The target is a bacterial DUF5615 domain-containing protein.

Target sequence: MKFCVDECCNIELVRHLRLEGHDVLYIAQYKPGTIDNEILLKAFNEKRILITEDKDFGELVHRLKKPAYGIVFLRFEVHERHLKWPRLKQLIDRYEAKLEGHFVVVDNQKFRFRPLKT

Starting minibinder sequence: MKMTEDDLYKFYNEYRRAFRKLLSKGGSPAAYYRMLDKFMEKVKKKGYDAEQFLDFLYEESKPLDEIIRRLVEEFYNKYKAGDVDSLLQ

A model of the two together, with the target as the first chain:
Amino acid sequence: MKFCVDECCNIELVRHLRLEGHDVLYIAQYKPGTIDNEILLKAFNEKRILITEDKDFGELVHRLKKPAYGIVFLRFEVHERHLKWPRLKQLIDRYEAKLEGHFVVVDNQKFRFRPLKT
Amino acid sequence: MKMTEDDLYKFYNEYRRAFRKLLSKGGSPAAYYRMLDKFMEKVKKKGYDAEQFLDFLYEESKPLDEIIRRLVEEFYNKYKAGDVDSLLQ
């Protein structure tokens, strides 16, 4: 799959995704400081699922109705950080076909899918 | 006192968000160095080993883009030399 990973996600998540054969655009290696609207637009135009830990993207797509290809929001406490990759891999393995067109909240227990507004 | 891995990542996550915000606004190197100095003081005020945190930042910056790496490296070198004030002027 094609992903865009937000700047504040740790590079280890990116390394795991690339080892699984995914095409990953990592903002901290591409253009650090890219603002949220530009990240979202670039991911949309390149048909990349955006992976982020920043809740502000929820506001951009739900309230401000900015276009998005698909968003995965990782919601973990600091002490849960080593669960980020296993849970993301589980999401991709089980629900790859459902990621496009959805805002997905991932935590240690569940996946919550919310359709993006058209 | 020494920071746990959880403590290091907690402060690092906050630092990365502040750095990103500064960079998105076109912040100067001096503004970045002031932000780093503020984080070192924040770590010290919690009773933690600020040098340990700085060592962590330095290592975490190495695989990232050159602009991040160079800013962190310059602050790291000046801090180790006891000369951070030269960056803040």
């Amino acid at each position: 799959m094609k992903f865009c990973v937000d700047e504040c996600c740790n590079i280890e998540l990116v390394r795991h995704l690339r080892l699984e054969g995914h095409d990953v655009l990592y903002i901290a290696q591409y253009k650090p400081g890219t603002i949220d609207n530009e990240i979202l637009l670039k991911a949309f135009n390149e048909k990349r699922i955006l992976i982020t830990e920043d809740k502000d993207f929820g506001e951009l797509v739900h309230r401000l109705k900015k276009p998005a290809y698909g968003i995965v929001f990782l919601r973990f406490e600091v002490h849960e950080r080593h669960l980020k990759w296993p849970r993301l891999k589980q999401l991709i393995d089980r629900y790859e076909a459902k990621l496009e067109g959805h805002f997905v909240v991932v935590d240690n227990q569940k996946f919550r899918f919310r359709p993006l507004k058209t | 006192m020494k920071m746990t891995e959880d403590d290091l990542y907690k402060f690092y996550n906050e630092y990365r968000r502040a750095f990103r915000k500064l960079l998105s606004k076109g912040g100067s190197p001096a503004a970045y160095y002031r932000m780093l100095d503020k984080f070192m003081e924040k770590v010290k005020k919690k009773g933690y080993d600020a040098e340990q945190f700085l060592d962590f930042l330095y290592e975490e910056s190495k695989p990232l883009d050159e602009i991040i790496r160079r800013l962190v490296e310059e602050f790291y070198n000046k801090y180790k030399a006891g000369d951070v004030d030269s960056l803040l002027q």

All structures and binding outcomes here are computed predictions rather than measurements.

## Candidate 1: R16K

R16, in the binder's first helix, forms a salt bridge with target E7 and a hydrogen bond to its backbone. For binding to the target, R16K is predicted to be detrimental, so the starting design remains the running best. The variant has no reliably modelled binding position. Lysine keeps the positive charge, which suggests that arginine's longer reach or richer hydrogen bonding matters here.

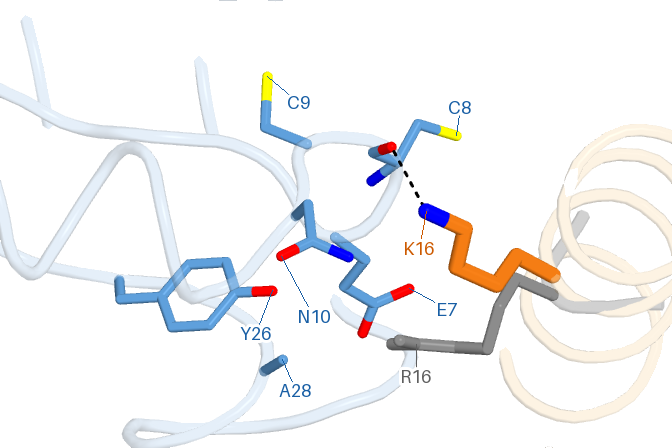
R16K near target E7, C8 and C9, with the old side chain in gray, the new one in orange and target residues in blue. Throughout, dashed lines are the polar contacts of just the one model drawn; some don't hold up in repeat predictions, and the text doesn't count them.

## Candidate 2: P63S

Binder P63 lies in a loop, resting against target I11 while its backbone hydrogen-bonds to target Q29. The binder with P63S is predicted to underperform the running best, and its contacts are uncertain. Small, polar serine probably gives up both the nonpolar surface of the proline ring and the stiffness it lends the loop.

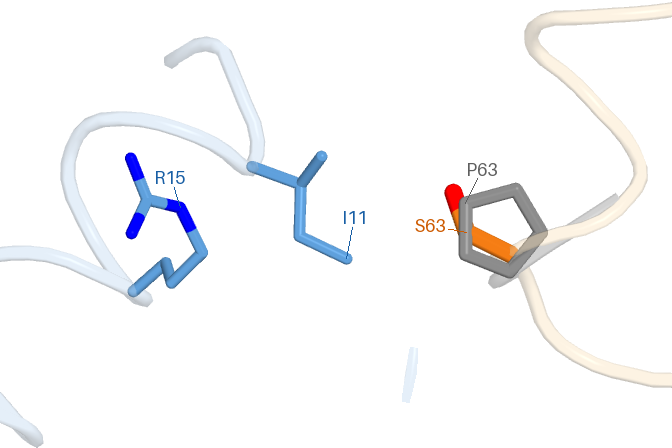
P63S beside target I11 and R15.

## Candidate 3: L23A

L23, in the binder's first helix, lies against P32 and G33 of a target loop. According to the prediction, the L23A variant binds the target worse than the running best. No dependable arrangement of the complex emerges, but alanine is probably too short to cover this loop as leucine does.

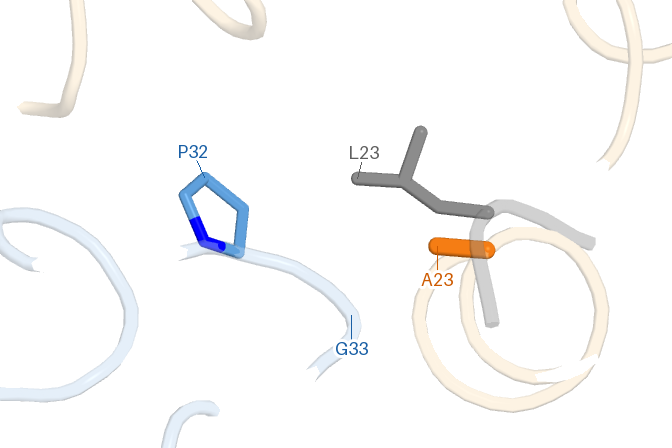
L23A beside target P32 and G33.

## Candidate 4: I67E+I68T

In the binder's fourth helix, I68 contacts target P32, while I67 has no consistent partner on the target. I67E+I68T seems to diminish predicted affinity, and the variant cannot be placed with confidence. Threonine may be a poorer partner for the proline ring, or glutamate may unsettle the binder's own packing; the pair does not separate these effects.

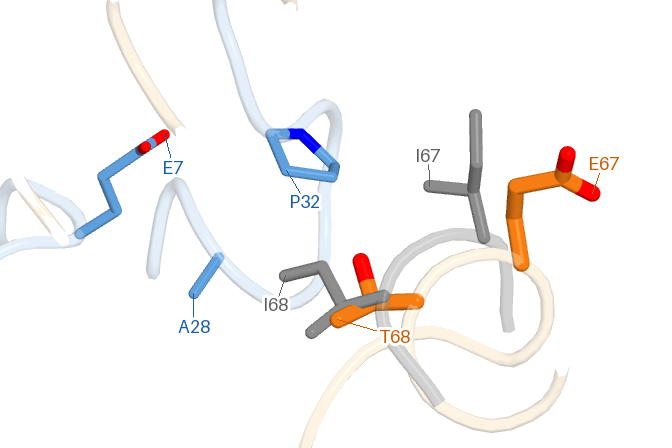
I67E+I68T with target E7, A28 and P32.

## Candidate 5: I68V

I68V trims a methyl group from the binder side chain that meets target P32. In the calculation, this change makes the binder bind the target worse. The new contacts are unresolved. Because valine is still nonpolar and branched, the likely problem is reach: hydrophobic character helps only if the side chain extends to its partner.

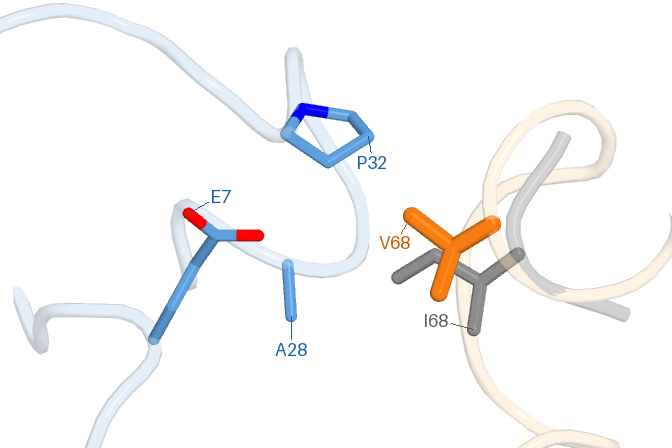
I68V with target E7, A28 and P32.

## Candidate 6: F19P+R20D

In the binder's first helix, F19 only grazes target E7. Its neighbor R20 lies against target E7, hydrogen-bonds to the backbone of T34 and forms salt bridges with D36 and D54. The computed verdict on F19P+R20D is a probable loss in affinity, with no well-defined complex. Either change could be responsible, since proline disrupts helices and aspartate brings negative charge to an acidic patch.

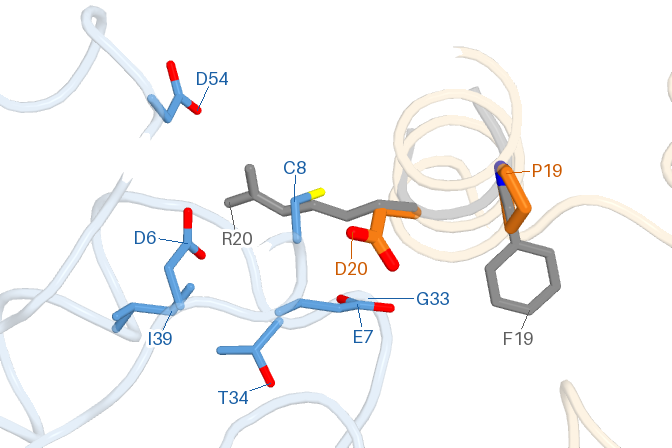
F19P+R20D overlaid on the earlier design's pose, near target E7, T34 and D54.

## Candidate 7: R20Y

R20Y puts an uncharged aromatic ring in place of the arginine that pairs with target D36 and D54. The change is predicted to be detrimental to binding. Where the tyrosine would sit is unclear, but it cannot form salt bridges, so the result suggests that this patch needs a positive partner.

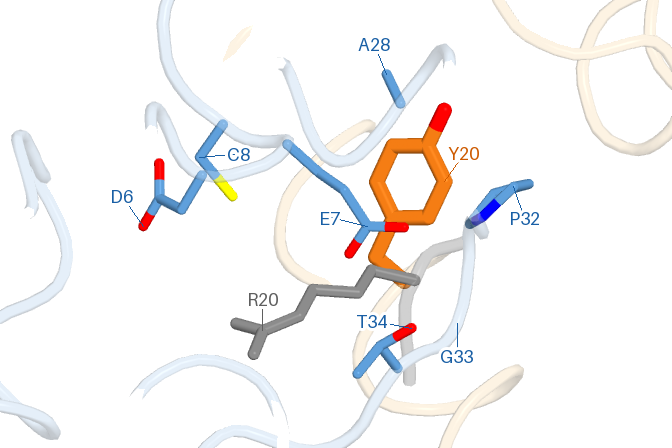
R20Y among target D6, E7 and T34.

## Candidate 8: R17L

Binder R17, also in the first helix, makes only glancing contact with target C8. The binder with R17L is expected to underperform the running best, and its placement is unreliable. So slight a contact does not explain the loss, though arginine may contribute a general attraction to the acidic surface nearby.

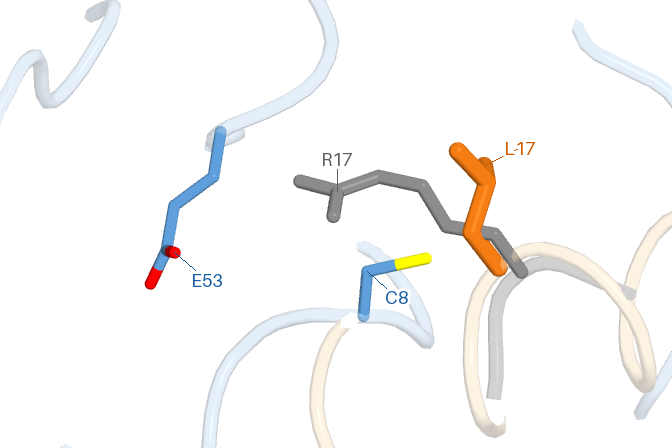
R17L near target C8 and E53.

## Candidate 9: R16K+R20K

R16K+R20K shortens the binder side chains that form salt bridges with target E7, D36 and D54, while keeping their charge. According to the prediction, this variant binds the target worse than the running best. Its contacts cannot be assigned. R16K is unfavorable alone and could account for the result, so the pair says little about lysine at position 20.

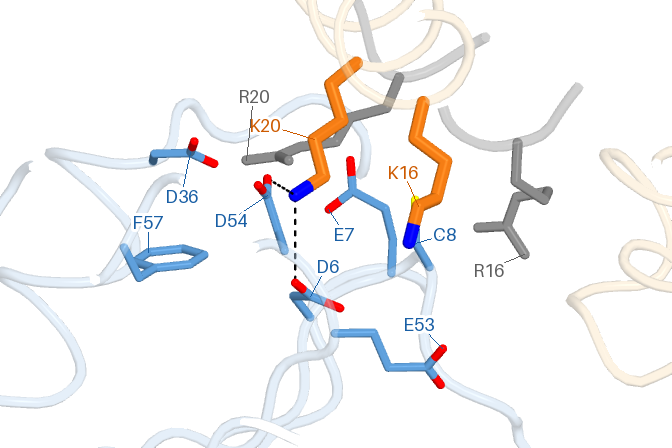
R16K+R20K with target D6, E7, D36 and D54.

## Candidate 10: L23W+L64Y

Binder L23 covers target P32 and G33, and the binder's loop residue L64 brushes target Y26 and A28. L23W+L64Y seems to diminish modelled affinity, and no convincing binding geometry appears. One or both of the larger rings may crowd the interface.

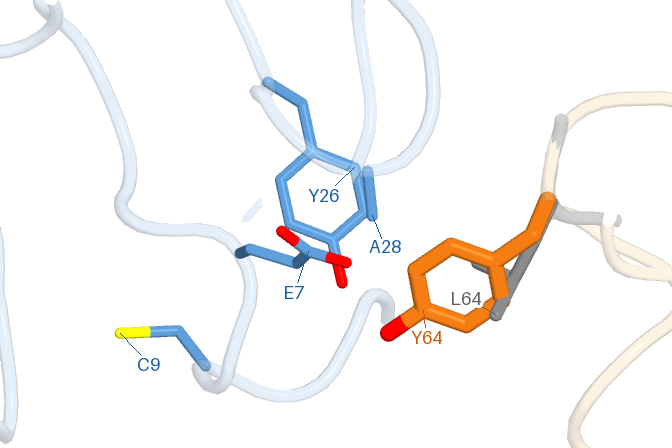
L64Y overlaid on the earlier design's pose, near target Y26 and A28.

## Candidate 11: D65A

Binder D65, in the same loop, touches target P32 and shares a backbone-to-backbone hydrogen bond with target A28. D65A is predicted to make the binder bind the target far better, and this variant becomes the running best.

A65 keeps those contacts and also rests against target Q29, while binder L64 now settles against target Y26. The hydrogen bond uses only main-chain atoms, so it does not require aspartate. A charged group is costly to withdraw from water without a partner, and a methyl group probably lets the loop sit more snugly.

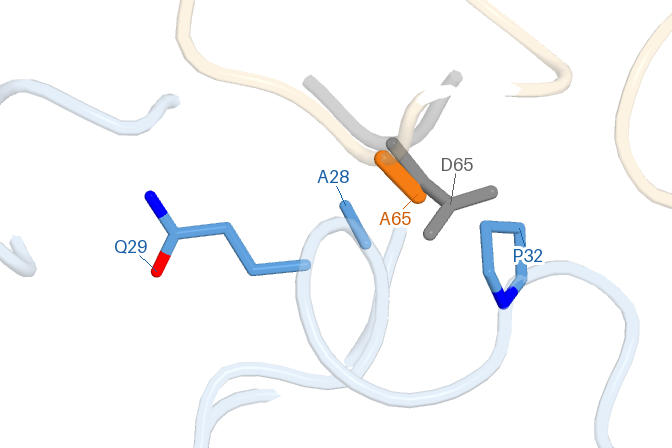
D65A beside target A28, Q29 and P32.

## Candidate 12: L23A+A65G

Binder L23 meets target P32 and G33, and the newly adopted A65 meets target A28, Q29 and P32. The prediction for L23A+A65G points to a large loss in affinity, with no trustworthy placement. L23A is already unfavorable alone. Glycine may add to the damage by removing the methyl group and loosening the loop, but its share is unknown.

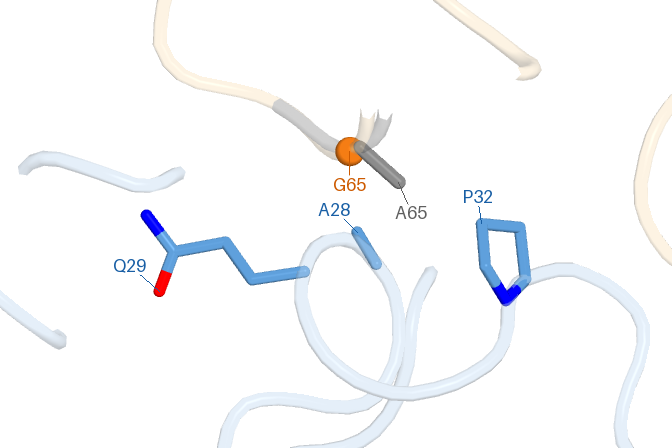
A65G beside target A28, Q29 and P32.

## Candidate 13: F19R+R20K

In the running best, F19 makes no lasting target contact. R20 forms salt bridges with target D6, E7, D36 and D54 and hydrogen-bonds to the backbone of T34. For predicted binding, F19R+R20K is strongly beneficial, and both changes are carried forward with D65A.

R19 now forms a salt bridge with target E7, while K20 lies against E7 and pairs with target D6 and D36. Binder R16 leaves E7 to rest on target C8 and hydrogen-bond to the backbones of C8 and C9. The hydrogen bond from binder E60 to target N10 is lost. The gain plausibly comes from spreading more positive charge across the acidic patch, although neither change can be credited alone.

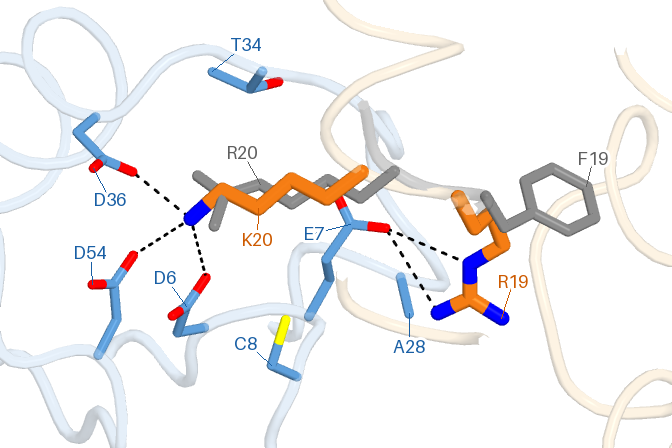
F19R+R20K among target D6, E7, C8, D36 and D54.

## Candidate 14: R17W+S24D

In the binder's first helix, R17 skims target C8 and S24 sits against target G33. The binder with R17W+S24D is predicted to underperform the running best by a wide margin.

W17 contacts target C8 and D54, and binder R16 gains contact with target N10. D24 touches target I35 but lies close to the like charges of E7 and D36. Binder R19 loses its salt bridge with E7, and binder D6 loses contact with target H79. Repulsion may outweigh the added packing, though the tryptophan could also be at fault, since it removes a positive charge.

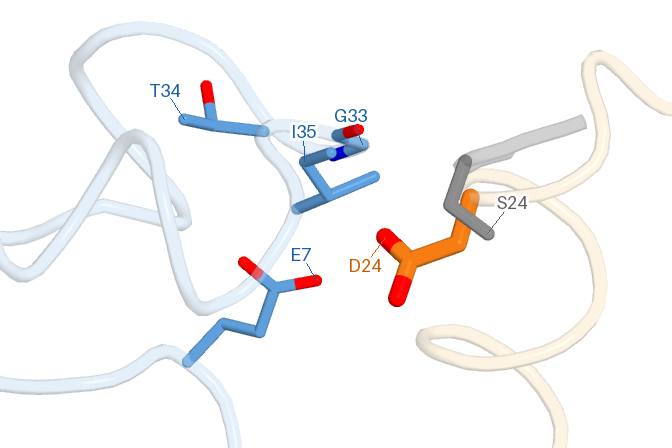
S24D near target E7, G33, T34 and I35.

## Candidate 15: Y9Q

Y9, early in the binder's first helix, lies against R81 in a target helix. According to the prediction, the Y9Q variant binds the target far worse than the running best. The complex is too uncertain to show new contacts. An aromatic ring offers arginine a broad, electron-rich face, which glutamine probably cannot replace.

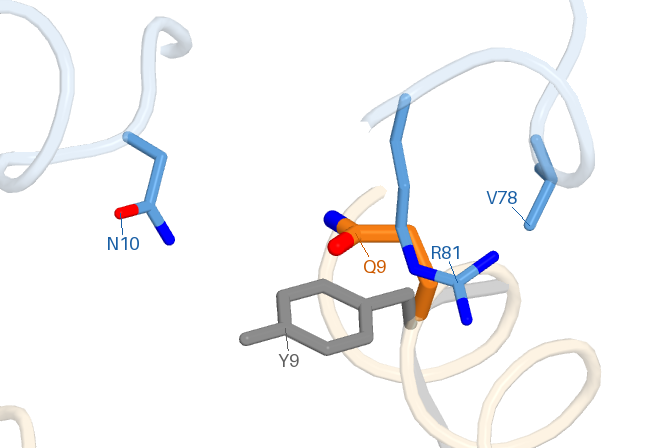
Y9Q overlaid on the earlier design's pose, near target N10, V78 and R81.

## Candidate 16: A65F

Binder A65 nestles against target Q29 and P32, with its backbone hydrogen-bonded to A28. A65F seems to diminish predicted affinity sharply. F65 retains the same contacts, so they do not explain the loss. One possibility is that the site accommodates a methyl group easily but a phenyl ring only with strain.

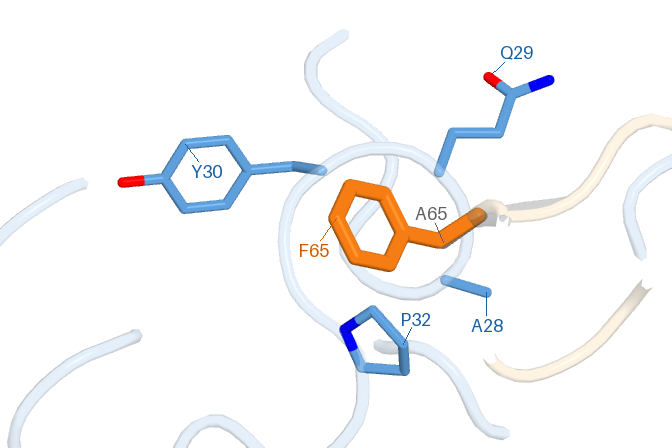
A65F with target A28, Q29, Y30 and P32.

## Candidate 17: Y9E+L23R

In the running best, Y9 leans on target R81 and L23 on target P32. The computed reading of Y9E+L23R is a large loss in affinity, and the binder's position is left in doubt. Glutamate could in principle pair with R81, but it lacks the ring, and arginine puts charge against a nonpolar proline. Either change may drive the loss.

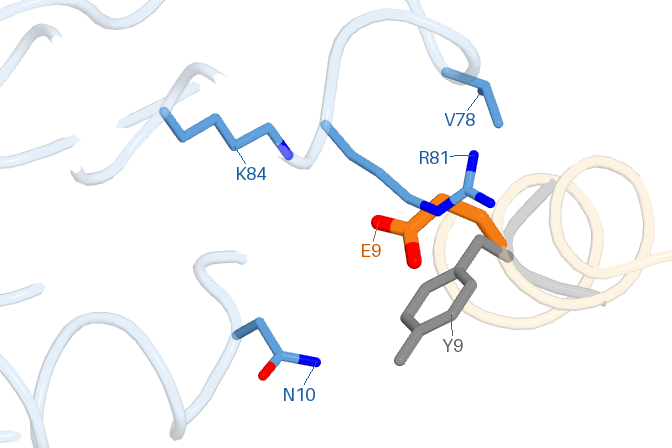
Y9E overlaid on the earlier design's pose, near target V78, R81 and K84.

## What the target wants from a binder

The best design overall is D65A+F19R+R20K, which has a confidently modelled interface and is predicted to bind far better than the start.

Final sequence: MKMTEDDLYKFYNEYRRARKKLLSKGGSPAAYYRMLDKFMEKVKKKGYDAEQFLDFLYEESKPLAEIIRRLVEEFYNKYKAGDVDSLLQ

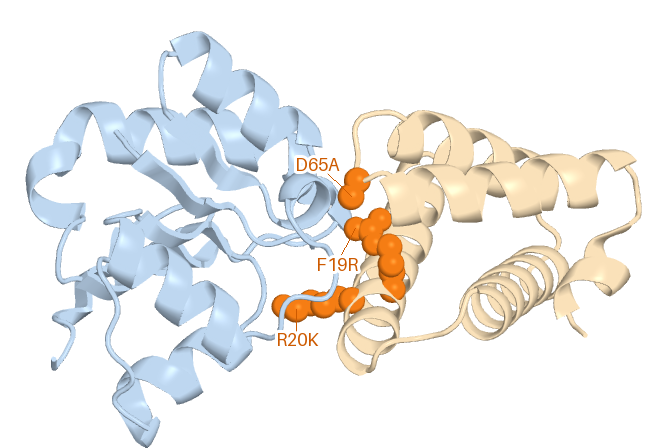
The whole final complex, with the target in pale blue, the binder in pale orange and side chains that differ from the start as orange spheres.

The predictions favor a first helix that presents positive charge to the target's acidic patch. Binder R19 and K20 together serve target D6, E7 and D36, while arginine at position 16 reaches the backbone of target C8 and C9. Earlier in that helix, tyrosine is favored at position 9 against target R81. Binder E5 and D6 also form salt bridges with R81, though no candidate varies them.

Around target P32, the predictions favor nonpolar side chains of closely matched size: leucine at binder position 23, isoleucine at 68 and alanine at 65, whose backbone bonds to target A28. Proline is preferred at position 63, against target I11.

The changes to avoid, by these predictions, are shortening binder R16, L23 or I68, removing the ring of Y9 or P63, giving up positive charge at 17 or 20, and placing an acidic or bulky residue at 65. Negative charge near the target's acidic patch also looks unfavorable, although that evidence comes only from paired changes.